Side-Chain Substitutions in a Nanobody Directed at a PqqD Family Protein

The surface covered by the binder consisted of a short strand, the loop following it and the neighboring helices of a PqqD family protein from Mucilaginibacter. It offered exposed backbone, hydrophobic side chains and several acidic groups. The binder was a nanobody (VHH) of 125 residues. Nothing was tested at the bench, and all structures and changes in binding described here came from a computational model.

Target sequence: MTHLNLPKKVKISDNVLFQQINNECVLLDMDSEQYFGLNDVGARIWQILSEDGDTEKALLQLLAEYETDETTLRTDFVNLLTELGNEKLIVIEN

Starting nanobody sequence: QVQLQESGGGLVQAGGSLRLSCAASGGTGRIHAMGWFRQAPGKEREFVAASRLSVGSTYYADSVRGRFTISRDNAKNTVYLEMNSLKPEDTAVYYCAASTVLGSFGRILRDYDFWGQGTQVTVSS

Structure prediction before any mutation:
Amino acid sequence: MTHLNLPKKVKISDNVLFQQINNECVLLDMDSEQYFGLNDVGARIWQILSEDGDTEKALLQLLAEYETDETTLRTDFVNLLTELGNEKLIVIEN
Amino acid sequence: QVQLQESGGGLVQAGGSLRLSCAASGGTGRIHAMGWFRQAPGKEREFVAASRLSVGSTYYADSVRGRFTISRDNAKNTVYLEMNSLKPEDTAVYYCAASTVLGSFGRILRDYDFWGQGTQVTVSS
């Protein structure tokens, strides 16, 4: 699938904490007490979505910040949102 | 603690094929991506191919696109690299790697936390 459907909006789950320590970024799910690592791009996406869950606005902002083509970034973005949703770290709202 | 075991390397003539396997075992951590890197003598370790396990997306280095195929057996935590149309330039030690990082886009070496010991692939001309 080269053009995945971007969900309209996401919401950060209330019990998830974001920490950045020594250039390492982690999410802590306080309900499950599980830690999830993020790389630099994943951490930036989390920060953007924490301020505004509008995914199209987030994608446009990411395209302005990163030198990559739209198809690659969109695929990676949708993949991350799917993974975050599967771990219940976000709620996907269509 | 995740452990990775590669197999399937060997000597093959140019134009030939090999299939590498990598089985993950141990640990209760969440593996989000598995992939292959390679290192030729005198060169830096470079990305070859990766799979995002829960979403199924695959990534390939340009030098192997169309010739190599990564696939996965979800029931066994095993990934495979089918290497076709092999060239002498593909000669390297191939390392299996696993990432517990979300948003690991599969291509970045430092996103991979666990590594196998490597298997030698030699392509003779």
């Amino acid at each position: 699938m080269t053009h995945l459907n971007l969900p309209k909006k996401v919401k950060i789950s209330d019990n998830v904490l974001f920490q950045q320590i020594n250039n390492e970024c982690v999410l802590l799910d306080m309900d499950s007490e599980q830690y999830f690592g993020l790389n630099d791009v994943g951490a930036r996406i989390w920060q953007i979505l924490s301020e505004d869950g509008d995914t199209e606005k987030a994608l446009l902002q990411l395209l302005a910040e990163y030198e990559t083509d739209e198809t690659t970034l969109r695929t990676d973005f949708v993949n991350l949102l799917t993974e975050l949703g599967n771990e219940k770290l976000i709620v996907i709202e269509n | 603690q995740v452990q990775l075991q590669e197999s399937g390397g060997g000597l093959v003539q140019a134009g030939g094929s090999l299939r590498l396997s990598c089985a993950a075992s141990g640990g209760t951590g969440r593996i989000h991506a598995m992939g292959w890197f390679r290192q030729a003598p005198g060169k830096e370790r470079e990305f070859v191919a990766a799979s995002r396990l829960s979403v199924g997306s695959t990534y390939y280095a340009d030098s192997v696109r169309g010739r190599f195929t990564i696939s996965r057996d979800n029931a066994k935590n095993t990934v495979y690299l089918e290497m076709n149309s092999l060239k002498p330039e593909d000669t390297a030690v191939y390392y299996c790697a696993a990432s517990t990082v979300l948003g690991s886009f599969g291509r970045i070496l430092r996103d991979y936390d666990f590594w196998g010991q490597g298997t030698q692939v030699t392509v003779s001309s």

Residues are numbered sequentially along each chain, without an antibody numbering scheme. In the starting model, the nanobody's CDR1 loop reached target Glu87, CDR2 lay along the helix running through Asp76, Asn79 and Glu83, and CDR3 met the segment from Phe36 to Val41. Each design was made from, and compared with, the best one so far, called the parent.

The substitution G103N, in CDR3, was predicted to be strongly deleterious. Gly103 had formed a backbone hydrogen bond to target Asn39, whereas the variant could not be placed reliably on the target. Glycine needs little room and permits unusual backbone angles, and either property may have mattered so close to the target's loop.

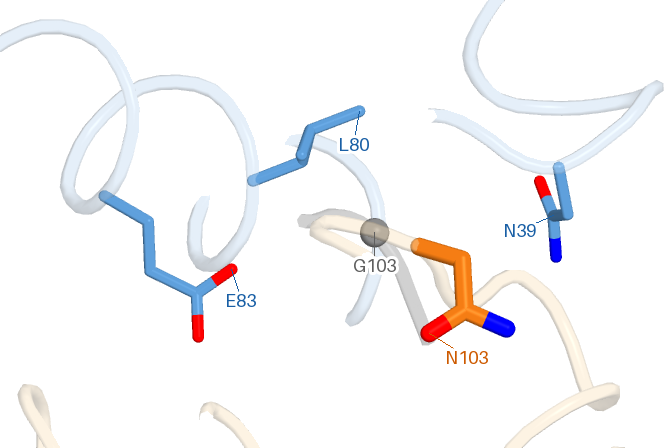
G103N is shown with target Asn39, Leu80 and Glu83, with the old side chain in gray, the new one in orange and target residues in blue. Only one of the repeated predictions is pictured each time, with dashes for its possible hydrogen bonds; the discussion ignores those that don't recur across predictions.

With H32Y, in CDR1, the design ranked better. His32 had only grazed target Glu83 and Glu87. Tyr32 rested against both and hydrogen-bonded to Glu87, while binder Leu102 gained a contact with target Leu84. The larger ring probably filled the space beside the two glutamates more completely. This design became the parent.

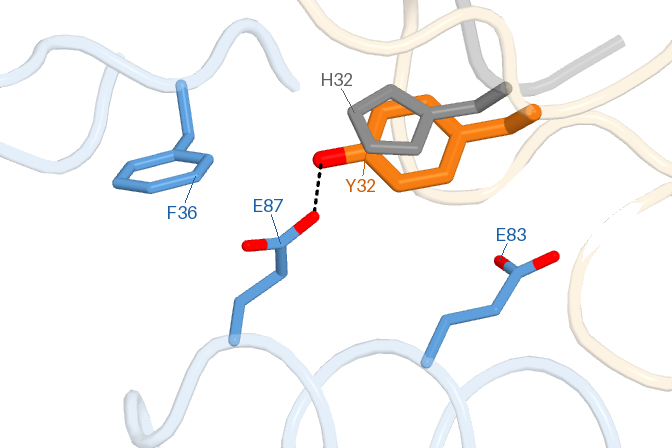
H32Y is shown with target Phe36, Glu83 and Glu87.

The calculation heavily disfavored D111I, in CDR3. Asp111 had hydrogen-bonded to target Asn39, and with isoleucine the docking became uncertain. A branched hydrocarbon cannot accept a hydrogen bond and may have been poorly suited to this polar spot.

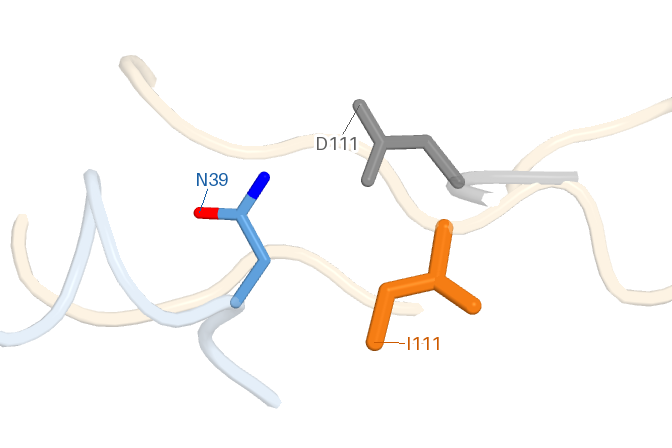
D111I is overlaid on the parent's pose beside target Asn39.

The combination R52S/V101T/L102F/G103R was far inferior by the score and gave no dependable model of the complex. In the parent, binder Arg52 formed a salt bridge with target Glu83, and Val101 lay against Leu38 and Asn39. Leu102 contacted target Phe36, Leu38, Leu80 and Leu84 while its backbone paired with Gly37 and Asn39. The design altered all three and replaced Gly103 as well, so no one substitution could be blamed.

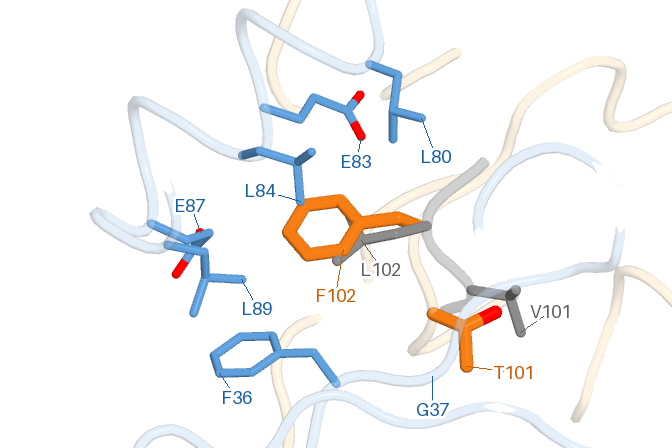
L102F and V101T are shown with target residues including Phe36, Gly37, Leu80 and Leu84.

R52T/V101H/L102W was expected to give a weaker binder. Thr52 scarcely reached target Glu83, and the salt bridge was gone, although His101 kept the contacts of the valine. Trp102 preserved the backbone pairing and the contact with Phe36, but lay against Glu83 and Glu87 in place of the target's leucines. Binder Tyr32 lost its hold on Glu87, and Arg30 no longer rested against that residue. The indole may have been too large for the leucine's site, though the loss of Arg52 could also account for the result.

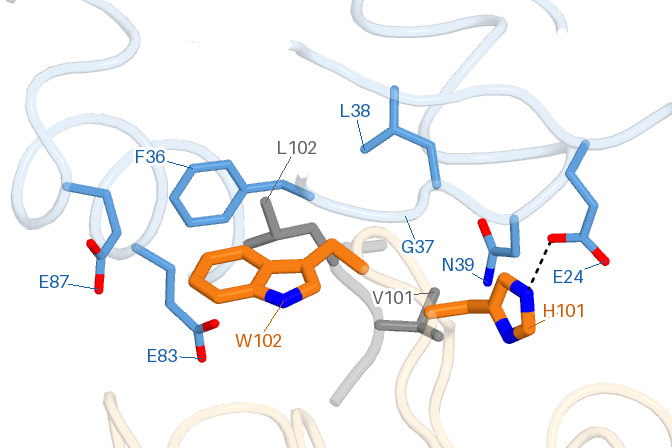
L102W and V101H are shown with target residues including Phe36, Leu38, Asn39, Glu83 and Glu87.

The design carrying S54T/T58V/L102D/R107L ranked far worse, and its position on the target was unresolved. Binder Ser54 had made only marginal contact and Thr58 none that persisted, but Arg107 had formed a salt bridge with target Asp76. Besides removing that bridge, the design put a carboxylate where Leu102 had met hydrophobic side chains. Burying this charge was a plausible cause, but it was not tested alone.

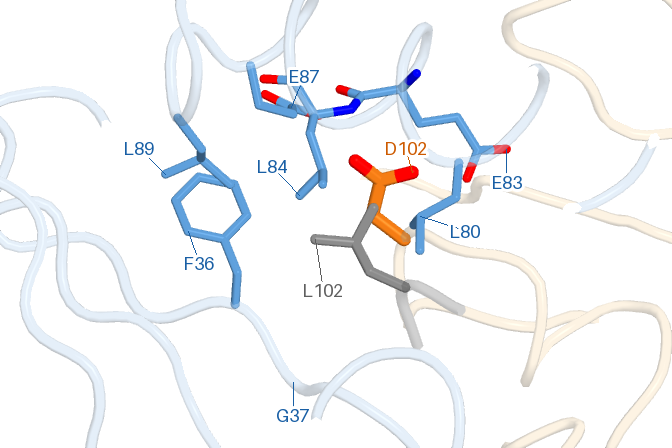
L102D is overlaid on the parent's pose among target residues including Phe36, Leu80 and Leu84.

S104K, in CDR3, was expected to weaken binding greatly. Ser104 had only brushed target Asn39, yet with lysine the model found no convincing arrangement of the two proteins. So slight a contact did not explain the loss, which suggested that the long, charged replacement was itself the difficulty.

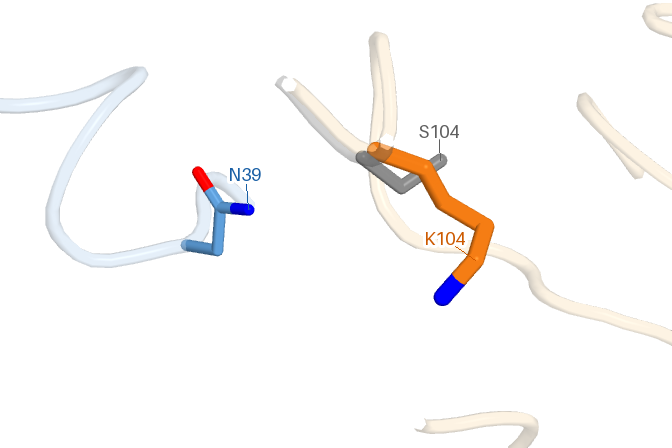
S104K is shown with target Asn39.

S57D/T58F/Y59T/V101T was strongly disfavored by the calculation. Binder Ser57 and Tyr59 had both hydrogen-bonded to target Asn79. Asp57 made only a glancing contact with Thr75, Phe58 and Thr59 made no lasting contact, and Thr101 stayed against Leu38 and Asn39. The nanobody shifted, and its Arg52 lost both Asn79 and the salt bridge to Glu83. These changes pointed to a weakened grip of CDR2 on the helix, without singling out a substitution.

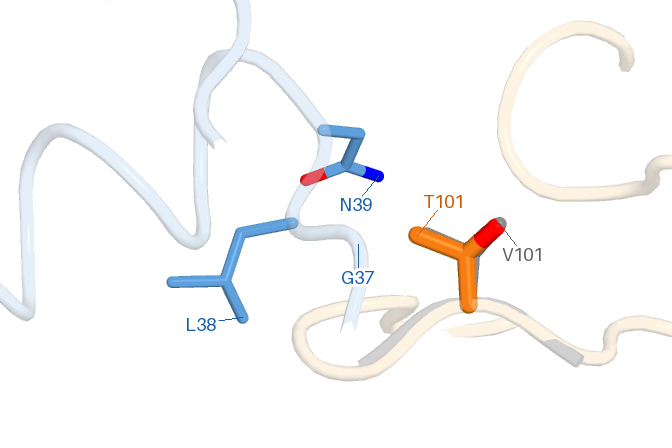
V101T is shown with target Gly37, Leu38 and Asn39.

G29S/V101I/S104I was predicted to be beneficial. Ser29 lightly touched target Glu87, and Ile101 retained the contacts with Leu38 and Asn39. The clearest change was at Ile104, which nestled against target Val41, Ile45 and Asp76 and made a backbone hydrogen bond to Asn39, as Gly103 lost its own. Binder Arg30 meanwhile left Glu87 for Phe36 and the backbone of Tyr35. Covering the hydrophobic patch at Val41 and Ile45 was a likely source of the gain, although the three substitutions were not separated. All three passed into the new parent.

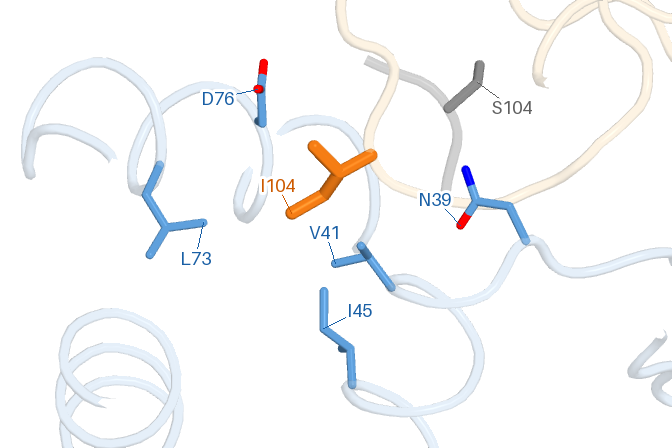
S104I is shown with target Asn39, Val41, Ile45, Leu73 and Asp76.

On this background, I104K ranked far worse. The contacts of the isoleucine with target Val41, Ile45 and Asp76 gave way to an ill-defined complex. Lysine had now been disfavored in place of both serine and isoleucine, despite the nearby acid. The site appeared to suit a compact hydrophobic group better than a long, charged one.

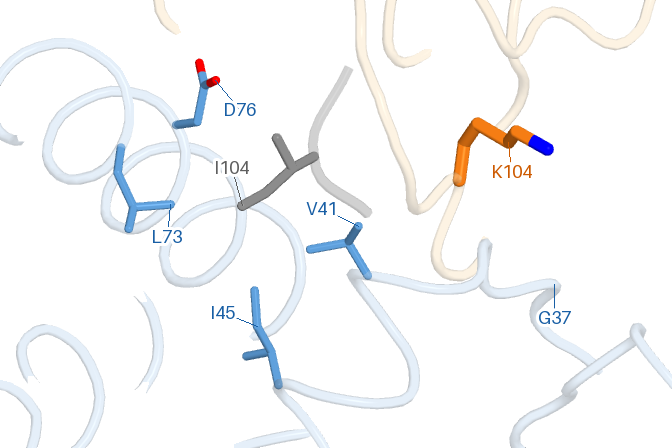
I104K is overlaid on the parent's pose with target residues including Val41, Ile45 and Asp76.

The design with S54I/V55T/F105G/G106N was superior by the score and became the parent. In CDR2, Ile54 lay against target Glu83 and Asn86, where serine had hardly made contact. Thr55 kept the valine's contacts with Asn79 and Thr82, reached Leu4 and added a hydrogen bond to Asn79. Threonine resembles valine in shape but carries a hydroxyl, which suits a neighboring amide. In CDR3, Phe105 had been only marginally engaged, and neither Gly105 nor Asn106 held the target. Binder Arg107 formed a salt bridge with Asp76, while Arg30 lost its bond to Tyr35. The new CDR2 contacts offered the simplest explanation, but the credit belonged to the set.

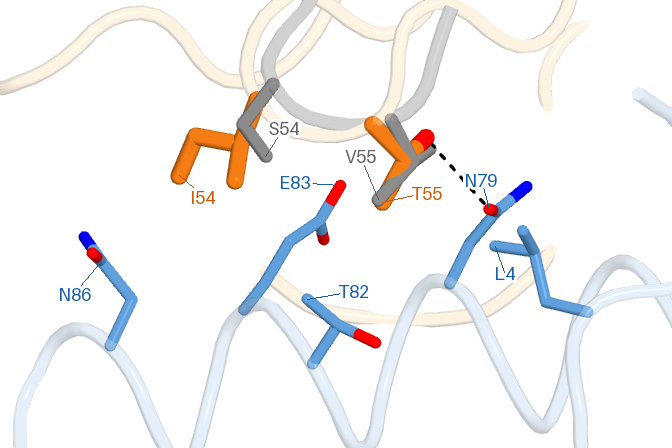
V55T and S54I are shown with target Leu4, Asn79, Thr82, Glu83 and Asn86.

A much weaker binder was expected from I54F/L102G/G103D, for which no trustworthy pose emerged. Glycine at 102 removed the side chain that had met target Phe36 and Leu80. Aspartate at 103 introduced bulk and charge close to Asn39, Gly42 and Leu80, and phenylalanine enlarged the residue facing Glu83 and Asn86. Any of these might have contributed.

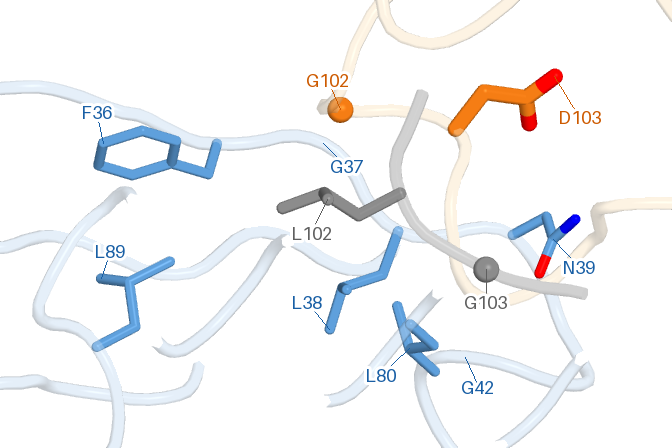
L102G and G103D are overlaid on the parent's pose with target residues including Phe36, Asn39, Gly42 and Leu80.

The calculation favored I108G, in CDR3. Neither isoleucine nor glycine at this position made a persistent contact with the target. Binder Arg30 recovered its hydrogen bond to the Tyr35 backbone, and Arg107 lost its salt bridge to Asp76. The contacts did not clearly explain the gain, which may have arisen from the conformation of the loop. The substitution was carried forward.

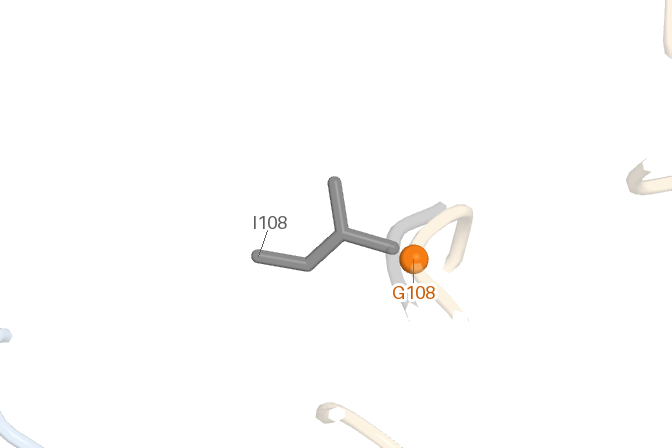
I108G is shown with no target residue near enough to be drawn.

Y59R, in CDR2, proved far inferior by the score. Tyr59 had leaned on target Asp76 and hydrogen-bonded to both Asp76 and Asn79, whereas Arg59 offered only a salt bridge to Asp76. An exposed ion pair, formed by a flexible side chain in competition with water, apparently could not replace a rigid ring with a well-placed hydroxyl.

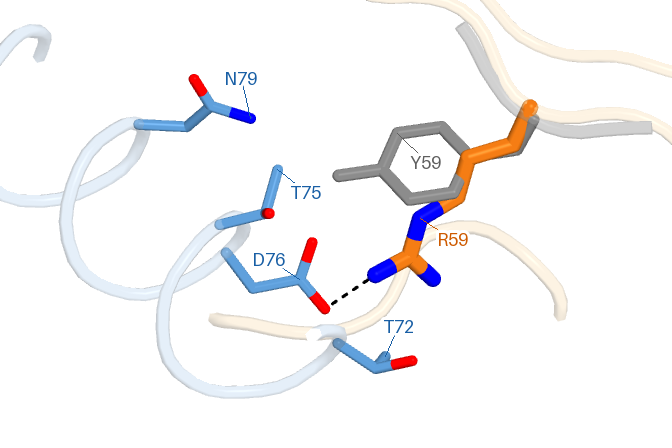
Y59R is shown with target Thr72, Thr75, Asp76 and Asn79.

R52Q, also in CDR2, was predicted to be highly deleterious. Gln52 still lay against target Asn79, but the salt bridge to Glu83 became a hydrogen bond from a neutral group. Binder Tyr59 also lost its close packing with Asp76, and the return of the Arg107 salt bridge did not compensate. This single substitution suggested that the charge and reach of arginine mattered opposite Glu83.

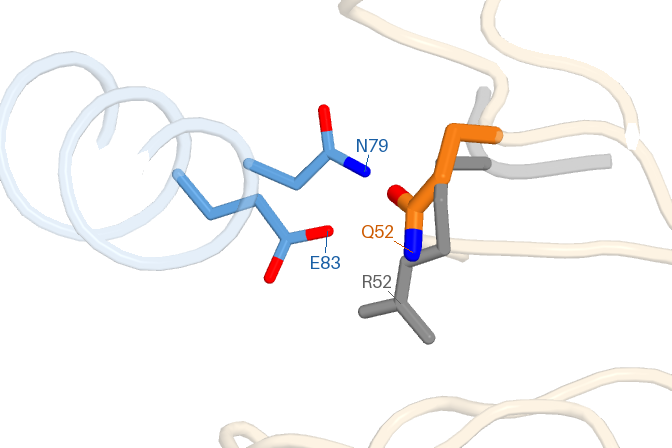
R52Q is shown with target Asn79 and Glu83.

With L102N, the design ranked much worse. Asn102 kept the backbone pairing with target Gly37 and Asn39, still touched Leu80 and hydrogen-bonded to Glu83, but lost the contacts with Phe36 and Leu84. Binder Arg30 moved from the strand to Glu87, and Tyr32 lost its hydrogen bond. Because asparagine is close to leucine in size, the result implied that this site needed hydrophobic character as well as backbone pairing.

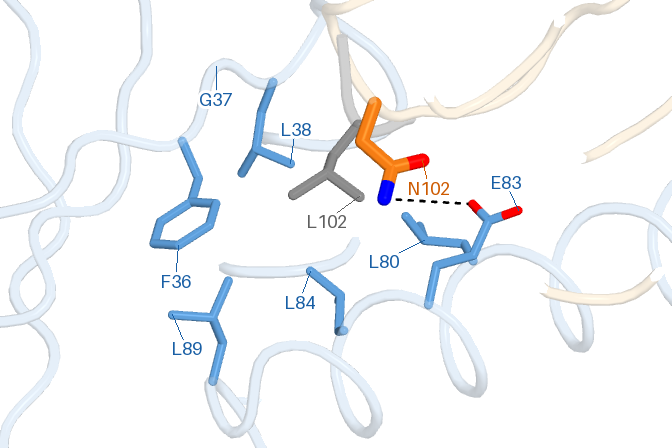
L102N is shown with target residues including Phe36, Gly37, Leu80, Glu83 and Leu84.

Y32F was predicted to be essentially neutral, and the parent was retained. Phe32 lacked the hydrogen bond to target Glu87, but still lay against Glu83 and Glu87 and also touched Phe36. Binder Arg30 exchanged its strand contacts for a salt bridge with Glu87. The earlier gain over histidine therefore probably owed more to the six-membered ring than to the hydroxyl.

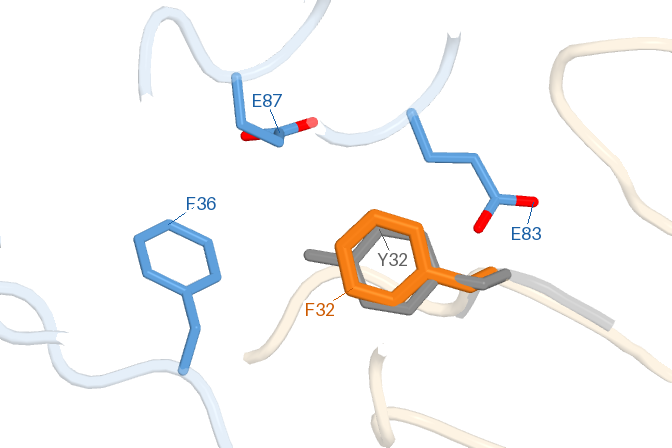
Y32F is shown with target Phe36, Glu83 and Glu87.

D111N left the ranking about unchanged and was not adopted. By this stage Asp111 only skimmed target Asn39, and Asn111 did the same. The negative charge thus seemed dispensable, and the earlier penalty for isoleucine may have reflected its shape or lack of polarity, although the parents differed.

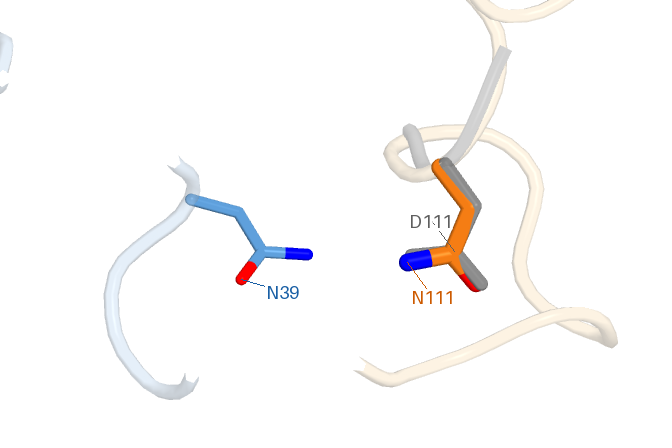
D111N is shown with target Asn39.

The best design overall was the one obtained on adding I108G, and it carried G29S/H32Y/S54I/V55T/V101I/S104I/F105G/G106N/I108G. It ranked far better than the starting nanobody, and its interface was modelled with confidence.

Final nanobody sequence: QVQLQESGGGLVQAGGSLRLSCAASGGTSRIYAMGWFRQAPGKEREFVAASRLITGSTYYADSVRGRFTISRDNAKNTVYLEMNSLKPEDTAVYYCAASTILGIGNRGLRDYDFWGQGTQVTVSS

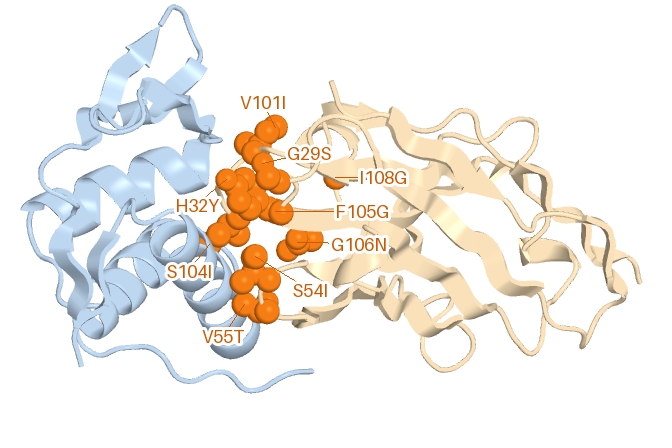
The final complex is shown with the target in pale blue, the binder in pale orange and the side chains that differ from the start as orange spheres.

For this target, the predictions favored a CDR3 that paired its backbone with Gly37 and Asn39 and placed aliphatic side chains on the nearby hydrophobic surface. Binder Leu102 met target Phe36, Leu80 and Leu84, Ile104 covered Val41 and Ile45, and Ile101 lay against Leu38. Along the helix, the calculation favored Arg52 opposite target Glu83, Tyr59 at Asp76 and Asn79, and a tyrosine or phenylalanine at binder position 32 beside Glu83 and Glu87. Ile54 and the hydroxyl-bearing Thr55 and Ser57 completed that face, although their individual contributions were not isolated.

The predictions argued against replacing binder Gly103, putting a polar side chain at 102, and introducing lysine at 104 or isoleucine at 111. Designs with larger aromatic residues at 102 also ranked worse, though always alongside other substitutions. Positive charge was favored at position 52 but disfavored at 59 and 104, so a nearby acid on the target was not sufficient reason to add a basic residue.